Interviewer: How does a small protein grip a surface of helices where leucines and aromatic rings lie among charged side chains? That is the problem posed by this site on Fin bud initiation factor homolog, from Euteleostomi.

The target sequence is: RQVEEEGRVLEGISRSISYDLDGEESYGKYLRRESHQISDAYANSDKSLAELEGKFRQGQEHEGKEESRLNDDFLGMLIHTRTLLKETLDISAGLRDKYELLSLTIRSHDARLTRLRKEYLKGASRDLG

The starting binder, a 63-residue minibinder, is: MESEKESIKIRKKIIERIDILLEVIKILMKIAEKGSNPELSEDAKKKLKSVEESLKEIRKLLS

Here is the predicted structure of the unmutated complex.
């Protein structure tokens, strides 16, 4: 009877843990699947901004003084935009790292739960037998 | 729990930053229109439009 009560409690805990982890694992798998597309979009954005930066730096060297003020303002904003983009990429990489760690944790917990269930059922079978 | 709340906050922060980037890109396109070099202005608008589209894609994928 004590073993039967412990079995019900362990089964309830296992179900609750599985339910909570399924949602996080699903988003983690989605993010991993889309990770290359997200990385490519960041890289393509920075590549386009870097090309523009280069062209406007060249234009400053060949432009008259009347255009220089507009070019300086544009170039300054472009440089800050690239900085903000890089910072945002770093935060996105940190998010991916968090889900990678969560995935490893979930697998470790699943293995432990599976082993505990097997050990409990083996002990419960002996007591019932 | 705490980890899940933290991940949601980080995702929201990324989306807020992308929205700021999108607004700055719109301003850059307006400045590019005022340039006296039509070829450079058109190239800048084309490249900035491409950046805008990539940022919207990231925003959608992270939403």
């Amino acid at each position: 009877r004590q073993v039967e009560e412990e079995g019900r409690v362990l089964e309830g805990i296992s179900r609750s843990i599985s339910y909570d982890l399924d949602g996080e694992e699903s988003y983690g798998k989605y993010l991993r699947r889309e990770s290359h597309q997200i990385s490519d979009a960041y890289a393509n954005s920075d590549k386009s901004l870097a090309e523009l930066e280069g062209k406007f730096r060249q234009g400053q060297e060949h432009e008259g003084k009347e255009e220089s003020r507009l070019n300086d303002d544009f170039l300054g904003m472009l440089i800050h935009t690239r900085t903000l983009l890089k910072e945002t990429l770093d935060i996105s990489a940190g998010l991916r790292d968090k889900y990678e760690l969560l995935s490893l944790t979930i697998r470790s917990h699943d293995a432990r739960l599976t082993r505990l269930r097997k050990e409990y059922l083996k002990g419960a079978s002996r007591d019932l037998g | 729990m705490e980890s899940e709340k933290e991940s949601i906050k980080i995702r929201k922060k990324i989306i807020e930053r992308i929205d700021i980037l999108l607004e700055v890109i719109k301003i850059l396109m307006k400045i590019a229109e005022k340039g006296s070099n039509p070829e450079l202005s058109e190239d800048a608008k084309k490249k900035l439009k491409s950046v805008e589209e990539s940022l919207k894609e990231i925003r959608k994928l992270l939403s």

Designer: The structures and binding effects here are all computed, not measured. The binder has two helices joined by a loop. The first runs along the target from Y99 to F74, and the second from F56 to Y30.

Interviewer: What happens with L40->K and A44->L in the binder's second helix?

Designer: They are predicted to weaken binding greatly. Binder L40 originally rests against target K55 and F56, and binder A44 against target L52. The variant cannot be placed reliably, so I can only infer that lysine is repelled by target K55, or that leucine overfills the alanine's space.

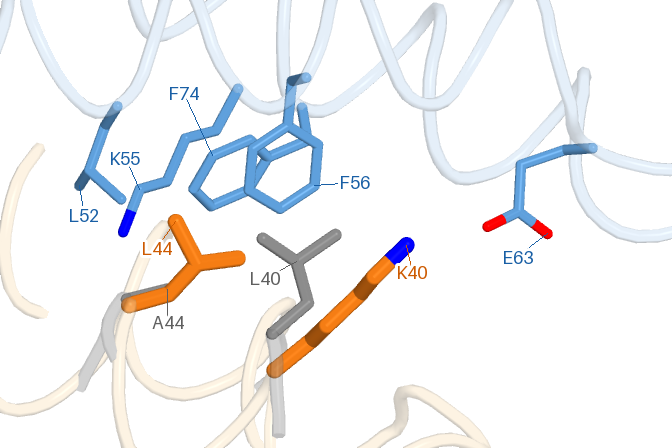
L40->K and A44->L, laid onto the earlier pose near target L52, K55 and F56, with old side chains gray, new ones orange and target residues blue. These views use one predicted model apiece and draw its polar contacts as dashes; the text goes by what most predictions agree on, which may be fewer bonds.

Interviewer: And R17->N with S54->Q, one in each helix?

Designer: Predicted affinity increases, making this the best design so far. Binder N17 gives up arginine's salt bridge to target E87 and contact with I91, but hydrogen bonds to target T88 and packs against L84. Binder Q54 keeps target A41 and also reaches N44. A short amide may suit the threonine's hydroxyl, though either substitution could supply the gain.

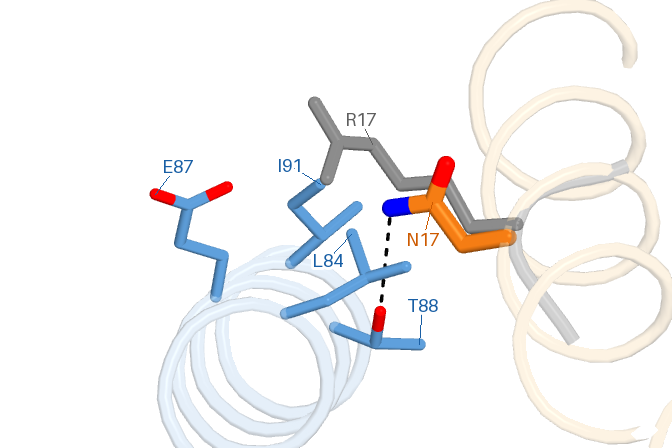
R17->N beside target L84, E87, T88 and I91.

Interviewer: Building on that, how do I14->R and L28->Y in the first helix fare?

Designer: The variant scores far below the best design so far, with no dependable pose. Binder I14 had nestled among target I91, S92 and L95, and binder L28 against target F74, M77 and L78. These largely nonpolar patches probably have trouble accommodating a charge or a bulky phenol.

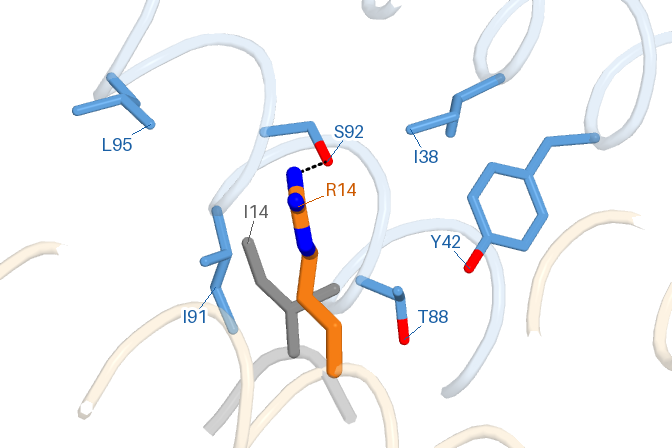
I14->R with target I91, S92 and L95.

Interviewer: What about M1->D, K47->F and I58->V?

Designer: Predicted affinity decreases sharply. Binder position 1 makes no lasting contact either way. Binder F47 lies against target S48, E51, L52 and K55 but cannot form lysine's salt bridge to E51. Binder V58 trades target A41 and Y42 for I38. The lost charge pair or the smaller side chain at 58 could be responsible.

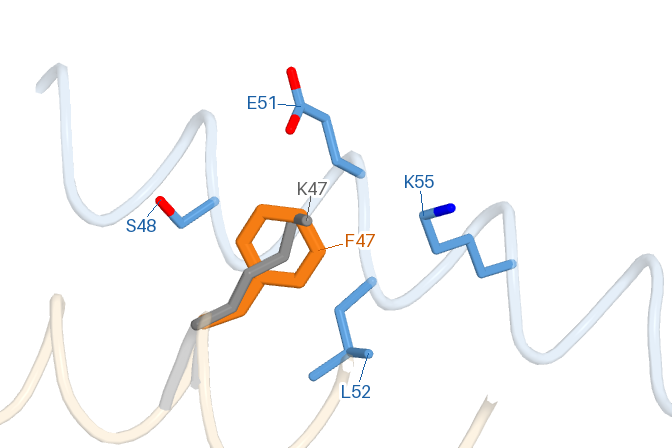
K47->F near target S48, E51, L52 and K55.

Interviewer: Suppose the binder takes M1->L, E4->I and N17->Q.

Designer: That is predicted to weaken binding. Position 1 stays free. Binder I4 removes a like-charge encounter with target E24 and adds contact with L102, which looks helpful. Binder Q17, however, loses target L84 while keeping the hydrogen bond to T88. The longer amide may fit less neatly, but its effect isn't isolated.

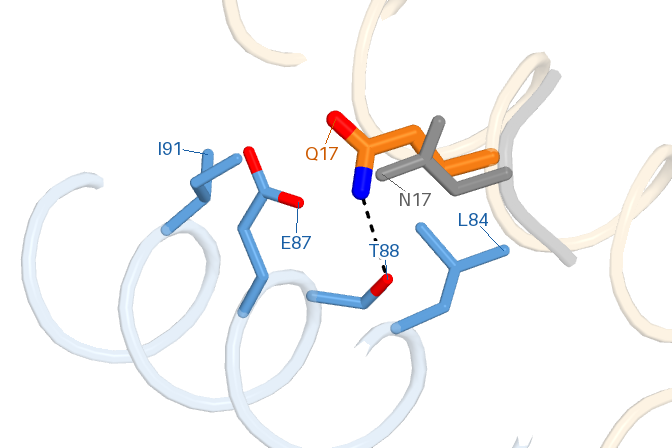
N17->Q among target L84, E87, T88 and I91.

Interviewer: What comes of L55->S and E57->P in the second helix?

Designer: A large decrease in predicted affinity. Binder L55 only grazed target L85, and serine instead hydrogen bonds to target Y42. Binder P57 loses glutamate's hydrogen bond to target Q37. The pose shifts, and binder N17 loses its packing on target L84 and T88. Proline lacks the backbone hydrogen a helix needs, so distortion is plausible.

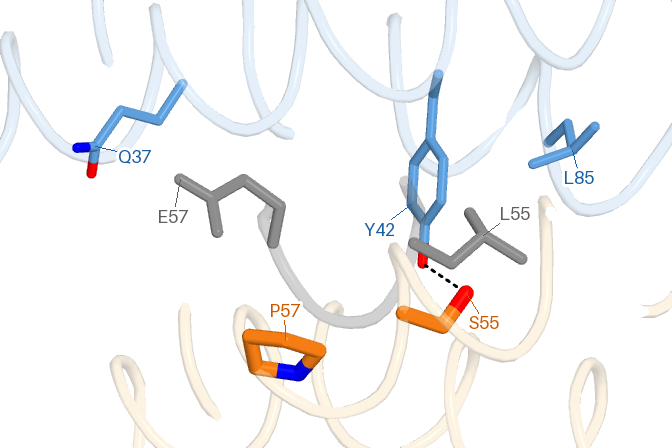
L55->S and E57->P with target Q37, Y42 and L85.

Interviewer: How about L40->Y with K47->Q?

Designer: This pair scores far below the best design so far, and its placement is uncertain. Tyrosine may be too large for binder L40's place beside target K55 and F56, while glutamine cannot retain binder K47's salt bridge to target E51. This variant alone cannot separate the two.

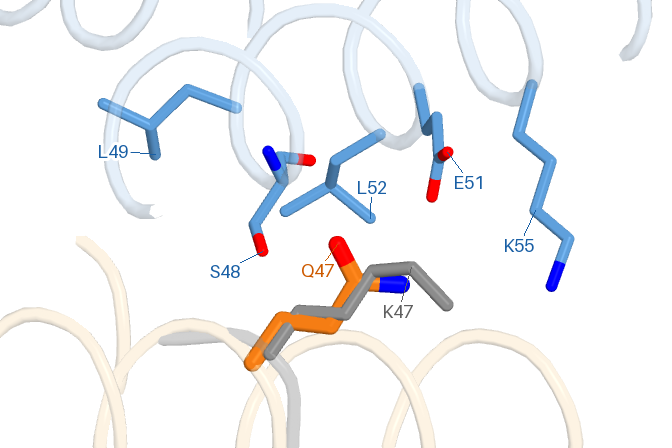
K47->Q near target S48, E51, L52 and K55.

Interviewer: And M1->L, I25->L and A44->K?

Designer: They are predicted to weaken binding severely, leaving no trustworthy pose. Binder M1 was free and I25 only brushed target L49 and T81, whereas binder A44 sat against target L52 and F56. With the earlier leucine at 44, this suggests little room there, although both variants carry other substitutions.

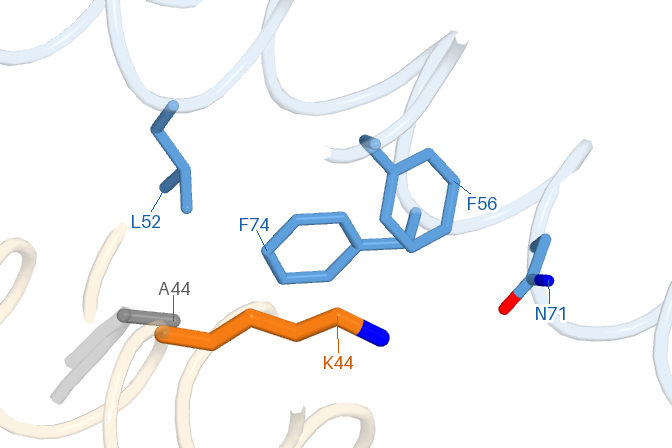
A44->K beside target L52, F56, N71 and F74.

Interviewer: What do R11->Y, L21->M and D43->L do?

Designer: Predicted affinity decreases steeply, and the binder sits differently. Binder Y11 leaves target Y27 for L31, E34, I38 and L95. Binder M21 keeps target L84 and L85 but exchanges T81 for T88. Binder L43 loses aspartate's salt bridge to target K55 and finds no steady partner. The tyrosine's new contacts may simply reflect a less favorable arrangement.

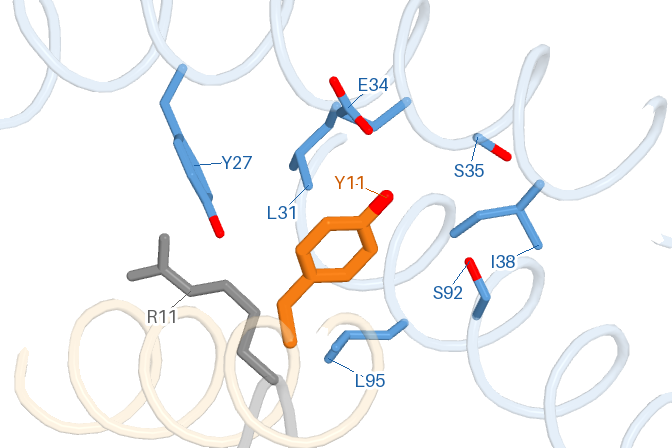
R11->Y with target Y27, L31, E34, I38 and L95.

Interviewer: Where do V24->L, K60->S and L61->K lead?

Designer: The variant scores above the best design so far and replaces it. Binder V24 hardly reached target M77 and T81, but leucine packs against both and H80. Binder K61 preserves the backbone hydrogen bond to target Y30 and packing on Q37 and I38, adding a salt bridge to E34 and a hydrogen bond to Q37, which binder E57 relinquishes. Position 60 stays off the interface. Fuller packing and lysine's combination of nonpolar stem and charged tip could both contribute.

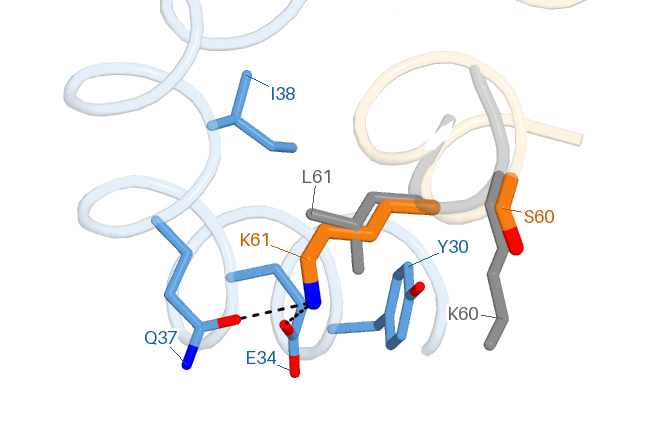
L61->K and K60->S near target Y30, E34, Q37 and I38.

Interviewer: From that design, what about E4->Q, K47->R and L48->F?

Designer: They are predicted to weaken binding substantially. Binder Q4 relieves the like-charge pairing with target E24. Binder R47 keeps the salt bridge to target E51 and adds hydrogen bonds to S48. Binder F48 adds target L49 and L78 to L52 and F74. These gains don't explain the result. Elsewhere, binder A44 loses target F56 and binder K61 its hydrogen bond to target Y30, so the ring may be wedging the partners apart.

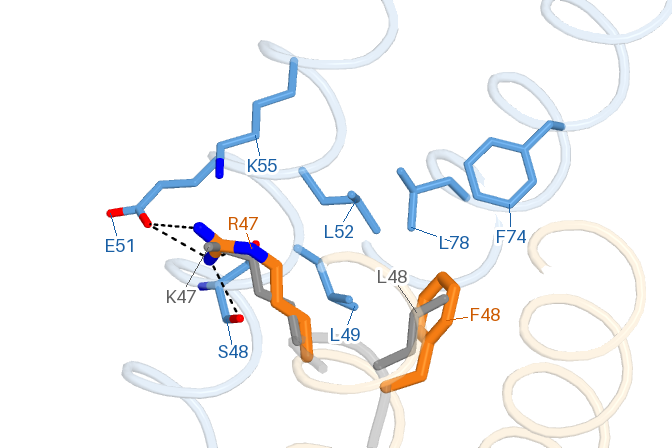
K47->R and L48->F among target S48, L49, E51, L52, F74 and L78.

Interviewer: How does the binder respond to I14->V and L21->I?

Designer: Its predicted affinity decreases. Binder V14 keeps target I91 and S92 but loses L95, while binder I21 keeps target L84 and L85 but loses T81. Both remain hydrophobic, so length and branching seem to matter too.

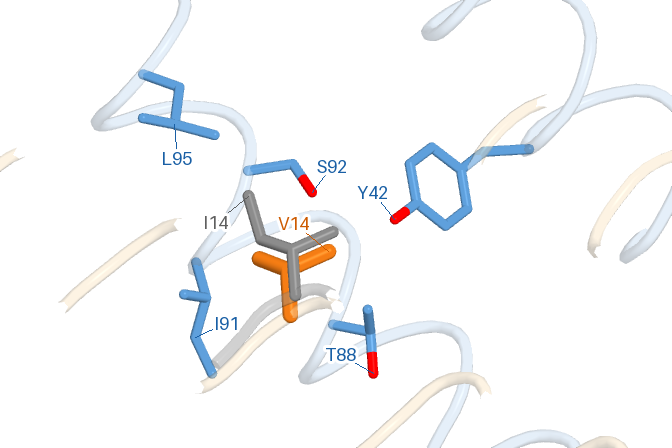
I14->V beside target I91, S92 and L95.

Interviewer: And E6->L, I27->E and I31->V?

Designer: Predicted affinity is essentially unchanged, so they aren't kept. Binder position 6 still rests on target K98. Binder E27 packs against target M77, which isoleucine only skimmed, while binder L24 loses it. Binder V31 keeps target F74 and swaps L70 for M77. These exchanges may roughly cancel.

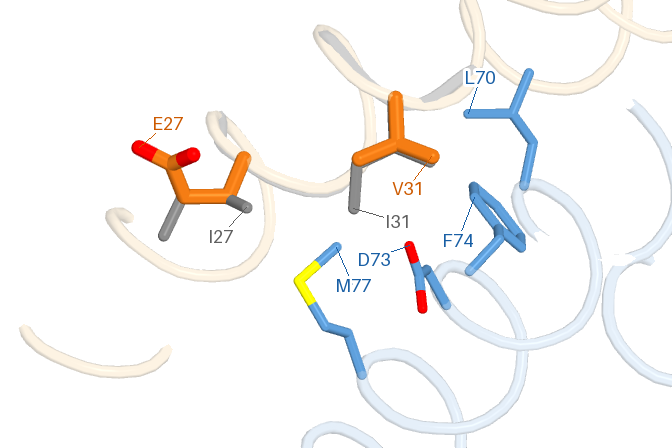
I31->V and I27->E with target L70, D73, F74 and M77.

Interviewer: What of G35->L and N37->K in the loop, with K47->Q?

Designer: The variant scores about level with the best design so far, which stays. Binder L35 meets target F56, where glycine only brushed E67 and L70, and position 37 remains marginal. Binder Q47 replaces the salt bridge with hydrogen bonds to target S48 and E51. Since glutamine is tolerated here, L40->Y becomes the likelier cause of the earlier drop.

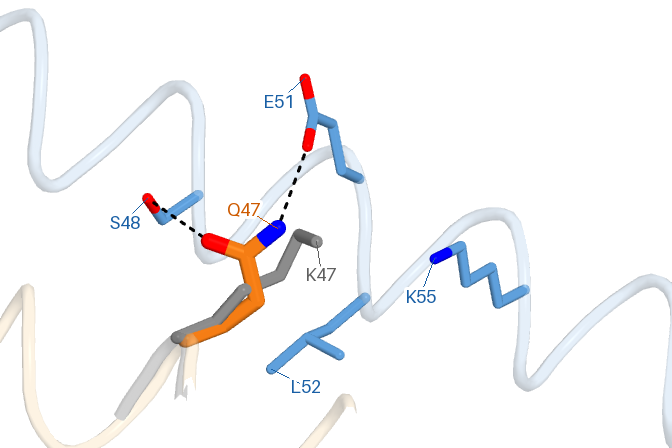
K47->Q alongside target S48, E51, L52 and K55.

Interviewer: What happens with L48->D and L62->M?

Designer: They are predicted to weaken binding drastically, and no convincing pose emerges. Binder L48 lay against target L52 and F74, and binder L62 against target I38. Methionine is a mild change, so I suspect the cost of burying aspartate's charge among nonpolar groups.

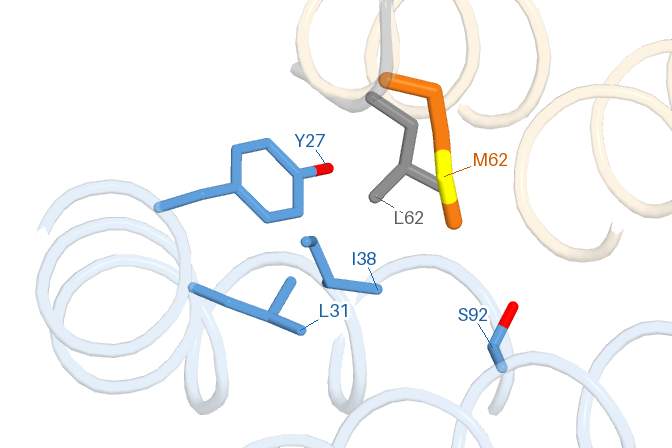
L62->M, laid onto the earlier pose near target Y27, L31, I38 and S92.

Interviewer: And L24->F with L48->V?

Designer: Predicted affinity holds about steady, and neither is carried forward. Binder F24 adds target L84 to M77, H80 and T81, while binder V48 makes only glancing contact with target L52 and F74. Either both are tolerated, or a gain at one offsets a loss at the other.

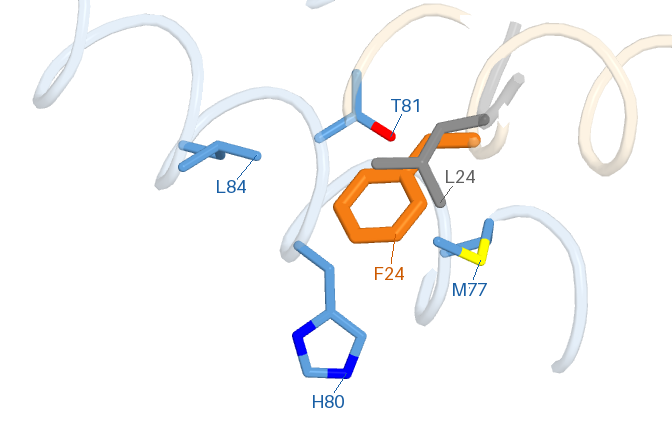
L24->F against target M77, H80, T81 and L84.

Interviewer: How do S7->I, L40->I and I58->Y fare?

Designer: They score below the best design so far. Binder I7 spreads from target Y99 to L95, K98 and L102, but binder I40 keeps only target F56, losing K55. Binder Y58 retains target Y42, trades A41 for I38 and hydrogen bonds to S92. Binder A44 also loses target F56, so poorer packing along the second helix may outweigh the additions.

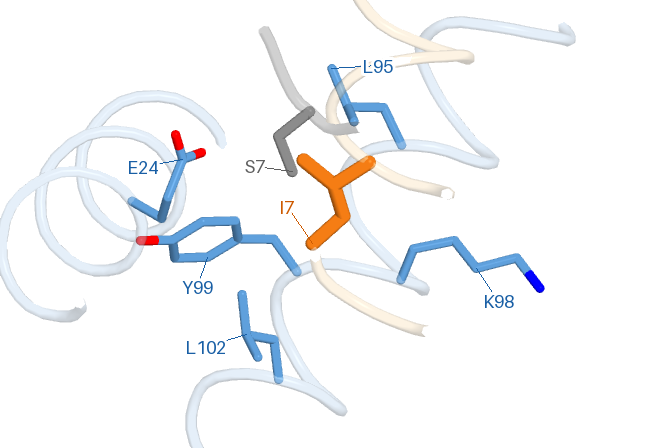
S7->I near target L95, K98, Y99 and L102.

Interviewer: Which design comes out best overall?

Designer: The one carrying R17->N, S54->Q, V24->L, K60->S and L61->K. It scores above the start, and its interface is modelled with confidence.

Its sequence is: MESEKESIKIRKKIIENIDILLELIKILMKIAEKGSNPELSEDAKKKLKSVEEQLKEIRSKLS

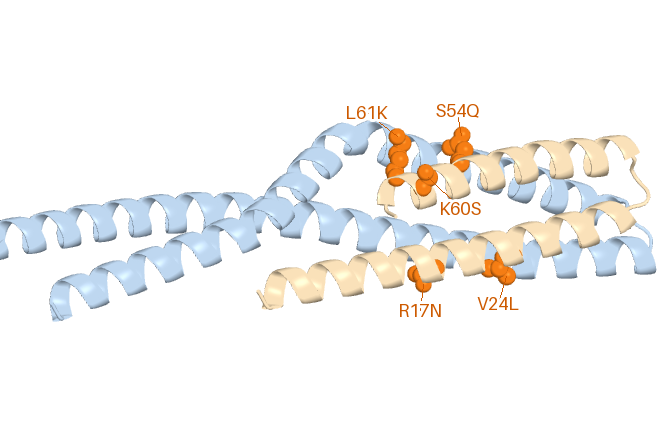
The whole final complex, with the target pale blue, the binder pale orange and side chains that differ from the start as orange spheres.

Interviewer: So what does this target want from a binder?

Designer: The predictions favor closely fitted nonpolar side chains, though grouped substitutions make individual preferences tentative. In the binder's first helix, that means I14 against target I91 and L95, L21 against target L84 and L85, leucine or phenylalanine at 24 near target M77, and L28 against target F74. In the second, it means L40, a small A44 and an aliphatic residue at 48 around target L52, F56 and F74, plus I58 against target Y42.

Around these, they favor matched polar partners: binder N17 with target T88, binder D43 with target K55, lysine or glutamine at binder 47 with target E51, and binder K61 with target E34 and Q37. They disfavor charges in the nonpolar patches, extra bulk at binder 40, 44 or 48, and proline within the second helix, and they give no assurance that added contacts will strengthen binding.